The target was the Mth938 domain-containing protein, with the sequence: MASPKIASLSWGQMKVQGSTLTYKDCKVWPGGSRAWDWRETGTEHSPGVQPADVKEVAEKGVQTLVIGRGMSEALKVPPSTVEYLEKQGIDVRVLQTEQAVKEYNALVAQGVRVGGVFHSTC

The starting design was a 118-residue nanobody (VHH): EVQLVESGGGLVQPGRSLTLSCAASGFSIEIFFMGWYRQAPGKQRELVAAIGNRITYYADSVKGRFTISRDNAKNSIYLQMNSLRPEDTALYYCARVANIKTGEADVWGQGTQVTVSS

In silico complex, binder last:
Amino acid sequence: MASPKIASLSWGQMKVQGSTLTYKDCKVWPGGSRAWDWRETGTEHSPGVQPADVKEVAEKGVQTLVIGRGMSEALKVPPSTVEYLEKQGIDVRVLQTEQAVKEYNALVAQGVRVGGVFHSTC
Amino acid sequence: EVQLVESGGGLVQPGRSLTLSCAASGFSIEIFFMGWYRQAPGKQRELVAAIGNRITYYADSVKGRFTISRDNAKNSIYLQMNSLRPEDTALYYCARVANIKTGEADVWGQGTQVTVSS
Repeated sequence: MASPKIASLSWGQMKVQGSTLTYKDCKVWPGGSRAWDWRETGTEHSPGVQPADVKEVAEKGVQTLVIGRGMSEALKVPPSTVEYLEKQGIDVRVLQTEQAVKEYNALVAQGVRVGGVFHSTC
Repeated sequence: EVQLVESGGGLVQPGRSLTLSCAASGFSIEIFFMGWYRQAPGKQRELVAAIGNRITYYADSVKGRFTISRDNAKNSIYLQMNSLRPEDTALYYCARVANIKTGEADVWGQGTQVTVSS
């Protein structure tokens, strides 16, 4: 199944191809998307994104996972989360969320099995 | 049209070395994982080595003996096989790897035979 494009991004709002929902924080993977609910994992801006936040996307068989760390880059991404993904054979791209969406969509257009987790506020 | 063309297979004696090459066309290898698979007679095809942006993977049976590399300018990958053993005898395939963990690939070459025998 193909990775869905991110159809739009603005502060606090993301739309994903094939979904009728508008997300503040989202997870995307080949064939799907859903809200990224930080309460499920206890995530805060610091120390940042945890392995548990990316595990679901990683398990969908992505070769590349893009992390959008906020419009103001306030969301930290600890080295341990990157190492968790790399040990599973997943290339990781950590970027400011506008740049992350551009990179993600470029990878989709080239046929890469790409997933991501995106934070669209600070 | 997307295509992978392997070369470099042959008959070699145990303990010798061989280099396989794979030229890709129709896509850029730089943004994908690329890999080498092998299939010995009566066995399932297995991922032997893979290379991505920051990651290399090797099957345990070849670690320390085989080296995967790539040349983005030539859009090619290579497999340097050192200290070859009879159990390395197999049909070797170049592939665009979709999932390293499961071994799934979405583009395959035709294969090149490597035979290691006295």

Residues were numbered sequentially along each chain, not by an antibody scheme. The site spanned three parts of the target: a loop carrying Gln63, a helix, loop and strand running from Glu86 to Arg93, and a largely nonpolar patch formed by Leu107, Gln110, Gly111 and Val112. All structures and binding outcomes below came from computation rather than experiment.

In the starting binder, Ile31 and Phe32 of CDR1 covered the patch, while Phe33 lay against target Gln63 and Asp91. In CDR2, the backbones of Asn53 and Arg54 hydrogen-bonded to target Asp91, Arg54 formed a salt bridge with target Glu86, and Ile55 rested on target Glu86 and Gly89 through Asp91. Lys101 of CDR3 hydrogen-bonded to target Gln88. Each variant was built on and compared with the best design so far, called the working design.

Phe32Leu with Asn53Lys came out far behind in the prediction. The original residues had engaged separate areas of the target, Phe32 at Gly111 and Val112 and Asn53 at Asp91. The variant could not be placed reliably, and the effect of shrinking the aromatic side chain could not be separated from that of adding a charge.

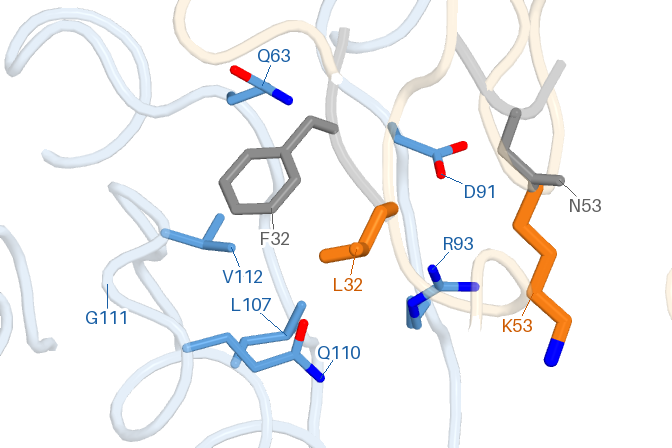
Binder edits Phe32Leu and Asn53Lys, with old side chains in gray, new ones in orange, and target residues including Asp91, Gly111 and Val112 in blue. Throughout, dashed lines are the polar contacts of just the one model drawn; a bond that most other predictions lack is treated as absent in the text.

Lys101Thr was predicted to be strongly deleterious. Lysine had hydrogen-bonded to target Gln88, whereas the threonine variant yielded no dependable complex. A short, β-branched residue may have lacked the necessary reach or altered the shape of CDR3.

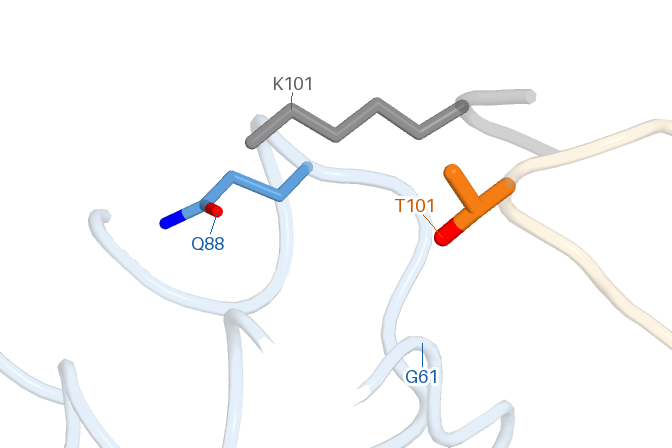
Binder edit Lys101Thr beside target Gly61 and Gln88.

Phe33Asn with Asn53Arg came out ahead in the prediction and became the working design. Asn33 gave up the ring's contact with target Asp91 but made hydrogen bonds to target Gln63 and the Gly89 backbone. Arg53 replaced a backbone hydrogen bond to target Asp91 with a salt bridge, despite approaching the positive target Arg93. Binder Arg54 lost its bond to Asp91, and Ile55 drew away from target Ile90 and Asp91. The new polar contacts plausibly outweighed these losses, though this comparison isolated neither edit.

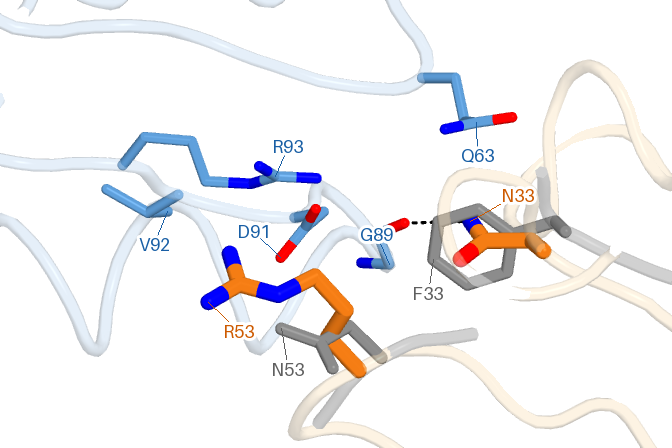
Binder edits Phe33Asn and Asn53Arg with target Gln63, Gly89, Asp91 and Arg93.

Lys101Val made the nanobody much less likely to bind, by the model. Lys101 now only grazed target Gln88, so its contacts hardly explained why no reliable complex emerged. Valine shares threonine's β-branching, suggesting that this part of CDR3 tolerated that shape poorly.

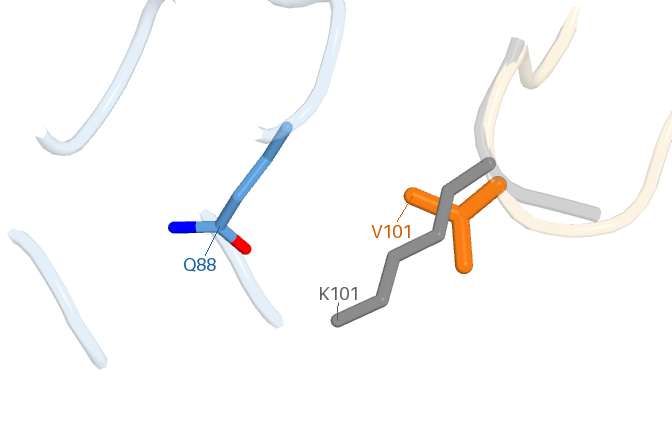
Binder edit Lys101Val, overlaid on the working design's pose, near target Gln88.

Arg53Tyr fell behind in the prediction. Tyrosine lay against target Arg93, and the backbones of binder residues 53 to 55 hydrogen-bonded to target Asp91. However, the salt bridge to Asp91 disappeared, as did the bond from binder Asn33 to target Gly89. The added backbone bonds apparently did not make up for the charge pair.

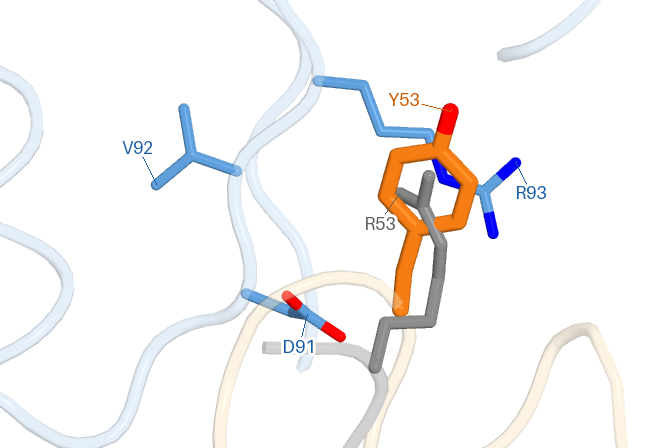
Binder edit Arg53Tyr with target Asp91, Val92 and Arg93.

For Asn33Asp, the predicted effect was severely deleterious. Asparagine had bonded to target Gln63 and the Gly89 backbone, while the variant had no trustworthy placement. Aspartate is similar in size but lacks the amide's hydrogen-bond donor, and its charge may have been repelled by nearby target Asp91.

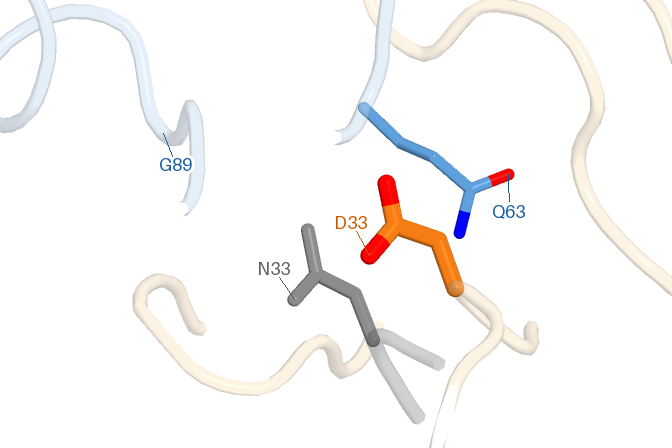
Binder edit Asn33Asp with target Gln63 and Gly89.

Ile100Ser came out far behind in the prediction. This CDR3 isoleucine had rested on target Gly89, where the absence of a side chain leaves the backbone accessible. The serine variant could not be positioned with confidence, perhaps because a small polar group neither covered that surface nor supported the binder's loop.

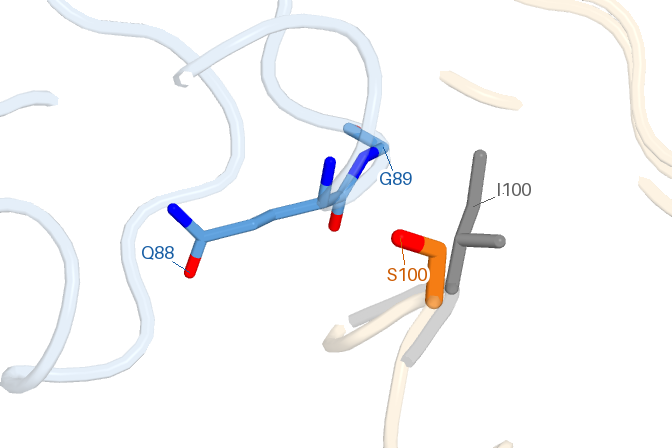
Binder edit Ile100Ser, overlaid on the working design's pose, near target Gln88 and Gly89.

Ile31Val was predicted to be beneficial and was carried forward. Valine kept both the backbone hydrogen bond to target Gln63 and the contacts with target Leu107, Gln110 and Val112. Elsewhere, binder Ile55 regained target Ile90, and binder Asn33 lost its bond to target Gly89. The unchanged partners at position 31 left the gain largely unexplained, although a side chain one carbon smaller may have fitted the patch more easily.

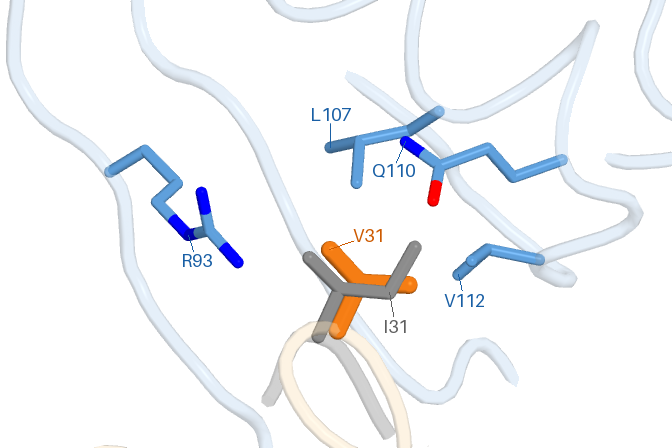
Binder edit Ile31Val with target Leu107, Gln110 and Val112.

The variant combining Val31Pro and Asn99Ser was less likely to bind, by the model. Proline retained target Gln63, Gln110 and Val112 but no longer reached Leu107, while Ser99 sat closer to target Gly61 than asparagine had. Reduced coverage of the patch was a plausible cause, but neither edit was tested alone.

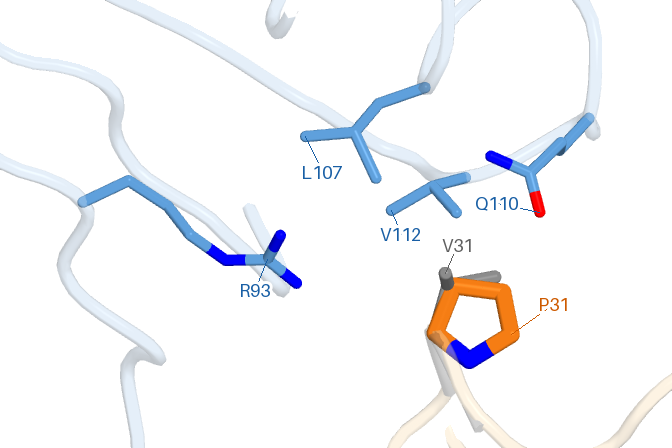
Binder edit Val31Pro with target Leu107, Gln110 and Val112.

Arg53Asp, a charge reversal, was predicted to be deleterious. Arginine had paired with target Asp91 and hydrogen-bonded to the target Val92 backbone. Aspartate paired with target Arg93 instead and restored CDR2 backbone bonds to Asp91, but brought its own negative charge close to that residue. Of the strand's two charges, Asp91 seemed the more useful one to complement.

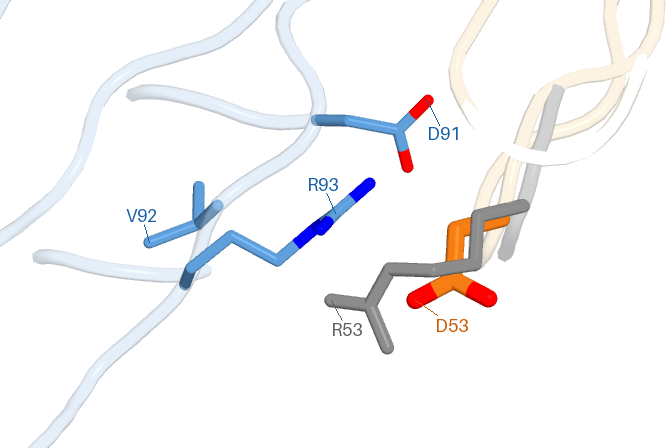
Binder edit Arg53Asp with target Asp91, Val92 and Arg93.

Ile55Arg trailed the working design in the prediction. Arginine added a salt bridge to target Glu86 but gave up isoleucine's contacts with target Gly89 and Ile90, and binder Asn33 lost its bond to target Gln63. Since binder Arg54 already paired with Glu86, a second charge probably offered less than the nonpolar packing it displaced.

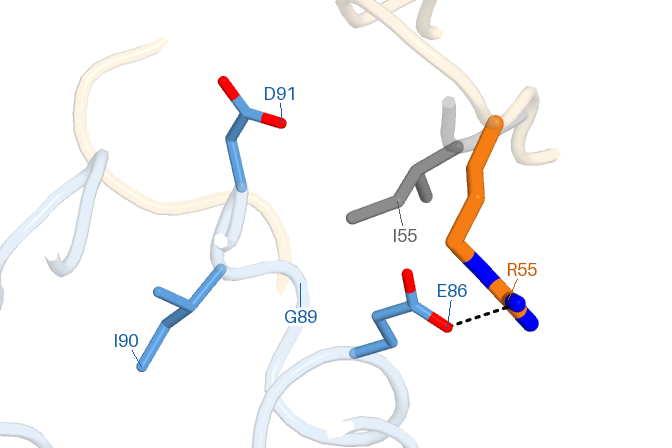
Binder edit Ile55Arg with target Glu86, Gly89 and Ile90.

Together, Asn99Ser and Lys101Tyr made binding less likely, by the model. Ser99 contacted target Gly61 and Val62, Tyr101 kept target Gln88 and added Glu59, and binder Ala98 engaged target Gln63 and Arg113. Meanwhile, binder Val31 lost target Leu107. The broader CDR3 footprint may therefore have come at the expense of CDR1's fit.

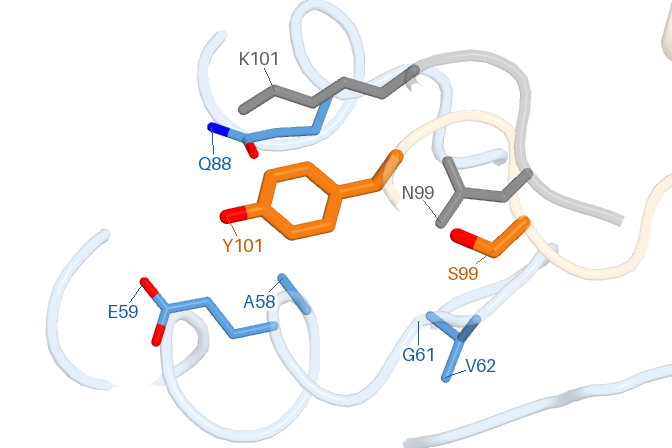
Binder edits Asn99Ser and Lys101Tyr with target Glu59, Gly61, Val62 and Gln88.

Ala98Leu was deleterious in the prediction. Like alanine, leucine only brushed target Gly61 and Gln63, and it added just a marginal contact with target Arg113. Binder Asn33 lost both its hydrogen bond and its packing with Gln63, suggesting that the extra bulk disturbed a neighbor while contributing little itself.

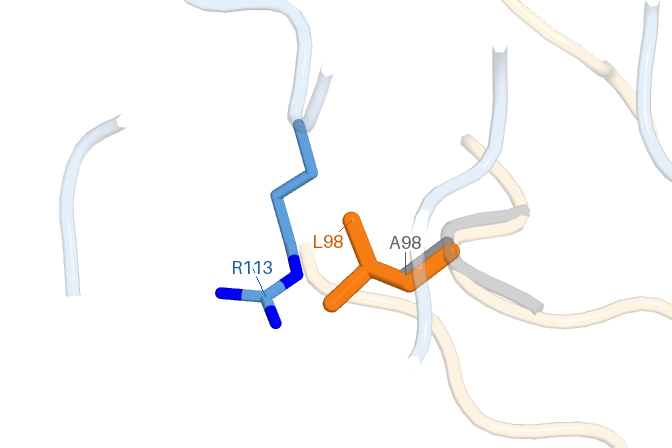
Binder edit Ala98Leu beside target Arg113.

Val97Tyr with Asn99Asp was much less likely to bind, by the model. Both original residues had been peripheral, lightly touching target Gln63 and Gly61, respectively. No credible complex was obtained, and those faint contacts did not explain why. The added bulk or charge might have changed the conformation of CDR3.

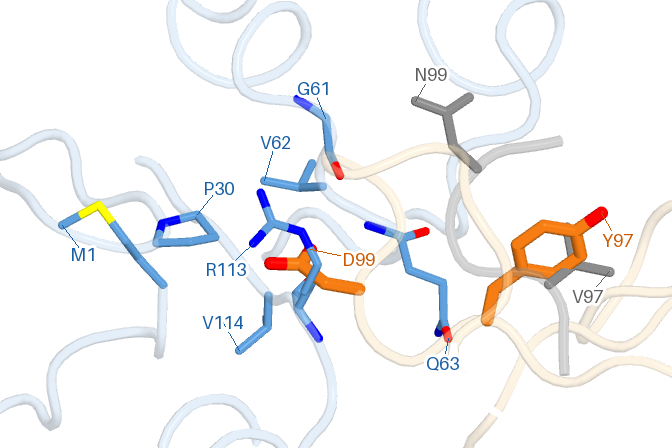
Binder edits Val97Tyr and Asn99Asp, overlaid on the working design's pose, near target Gly61, Gln63 and Arg113.

Asn33Phe, a return to the starting residue, came out ahead in the prediction and entered the working design. The backbone hydrogen bond to target Gln63 gave way to ring packing across both Gln63 and Asp91, so a broad nonpolar face appeared to suit even these polar neighbors. This also suggested that Asn53Arg had driven the earlier paired gain, although it was never tested alone.

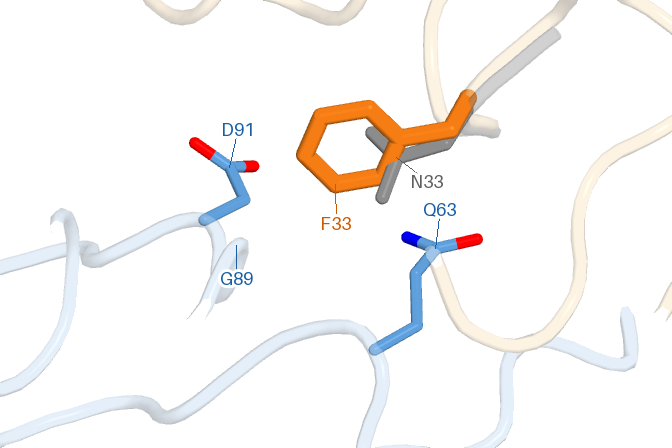
Binder edit Asn33Phe with target Gln63, Gly89 and Asp91.

Phe33Tyr, which added a hydroxyl group, was predicted to be strongly deleterious. Tyrosine left target Asp91 and formed hydrogen bonds with target Gln63 and the Gly89 backbone. Binder Val97 and Ile100 gained contacts with Gln63, whereas Val31 lost its bond there and Lys101 lost its packing on target Gln88. Accommodating the hydroxyl apparently rearranged the interface well beyond the edited residue.

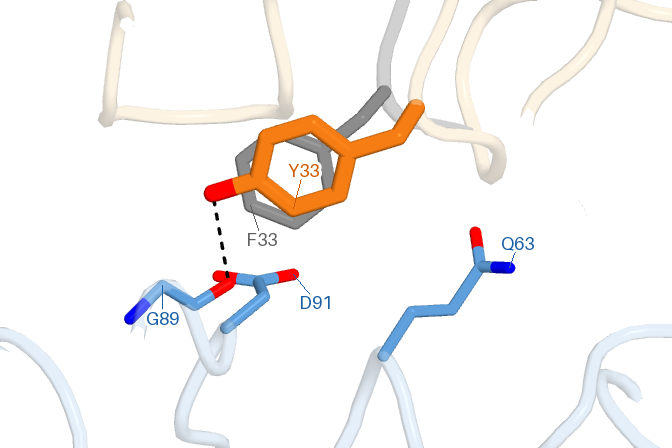
Binder edit Phe33Tyr with target Gln63, Gly89 and Asp91.

The pair Ser28Tyr and Val31Leu came out behind in the prediction. Position 28 merely skimmed target Gln110 with either side chain. Leu31 kept target Gln63 and Gln110 but lost Leu107 and Val112, and binder Arg53 no longer packed against target Arg93. Leucine's shape may have matched the patch poorly, though a contribution from Tyr28 could not be excluded.

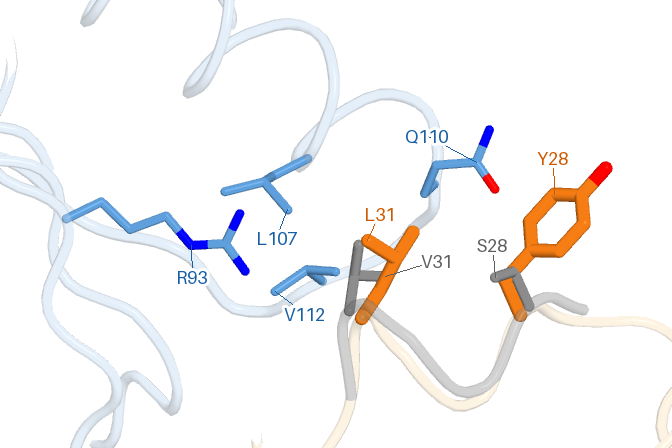
Binder edits Ser28Tyr and Val31Leu with target Leu107, Gln110 and Val112.

With Val31Gly and Phe32Met, binding became far less likely, by the model. Valine and phenylalanine had jointly covered target Leu107, Gln110, Gly111 and Val112, and without them the binder's position was uncertain. Removing one side chain and making the other flexible probably eroded the surface that matched this patch.

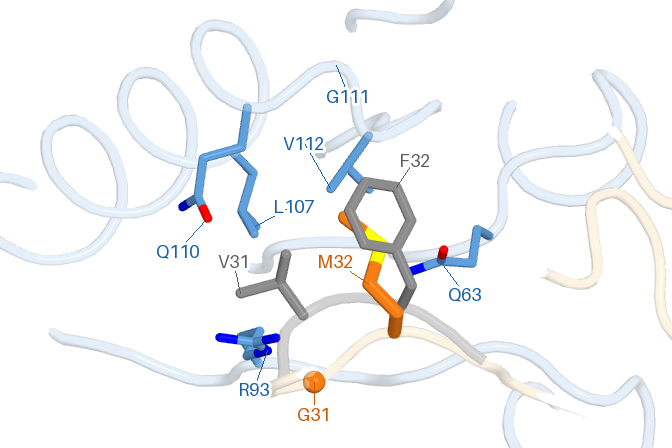
Binder edits Val31Gly and Phe32Met, overlaid on the working design's pose, near target Leu107, Gln110, Gly111 and Val112.

Ile55Arg with Ile100Gln fell far behind in the prediction. Arg55 bonded to the target Glu86 backbone but again lost target Gly89 and Ile90. Where Ile100 had only grazed Gly89, glutamine bonded to the target backbone at Val62 and Gly89 and lay against Gln63. A backbone bond to Gln63 also passed from binder Val31 to Val97. The same exchange had accompanied Phe33Tyr and may have marked a less favorable seating.

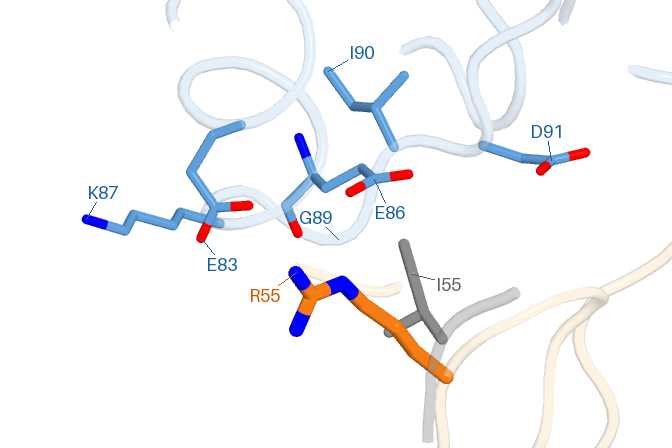
Binder edit Ile55Arg with target Glu86, Gly89 and Ile90.

The best design overall carried Ile31Val and Asn53Arg and came out far ahead of the start in the prediction, with a confidently modelled interface. Its sequence was: EVQLVESGGGLVQPGRSLTLSCAASGFSIEVFFMGWYRQAPGKQRELVAAIGRRITYYADSVKGRFTISRDNAKNSIYLQMNSLRPEDTALYYCARVANIKTGEADVWGQGTQVTVSS

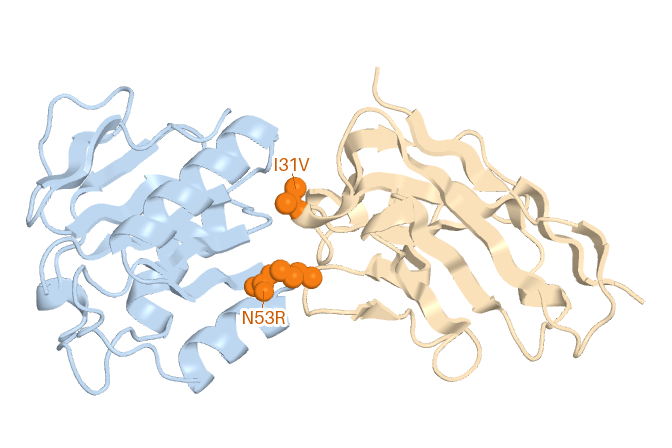
The whole final complex, with the target in pale blue, the binder in pale orange, and binder Val31 and Arg53 as orange spheres.

Taken together, the predictions favored a binder whose interface was carried by CDR1 and CDR2. In CDR1 they favored compact valine at 31 and phenylalanine at 32 over the target patch from Leu107 to Val112, although position 32 was only changed alongside other edits. At 33 they preferred an unsubstituted phenyl ring against target Gln63 and Asp91. In CDR2 they favored arginine at 53, reaching target Asp91 and the Val92 backbone, and nonpolar isoleucine at 55 over target Gly89 and Ile90. Binder Arg54 supplied a salt bridge to target Glu86 but was never varied. In CDR3, nonpolar Ile100 and the long Lys101 were best retained despite their modest contacts.

The predictions disfavored aspartate or tyrosine at binder positions 33 and 53, arginine at 55, leucine at 98, serine at 100, and short β-branched residues at 101. Extra hydrogen bonds or salt bridges generally brought no predicted benefit when they came with a loss of the target contacts made by binder positions 31, 33, 53 and 55.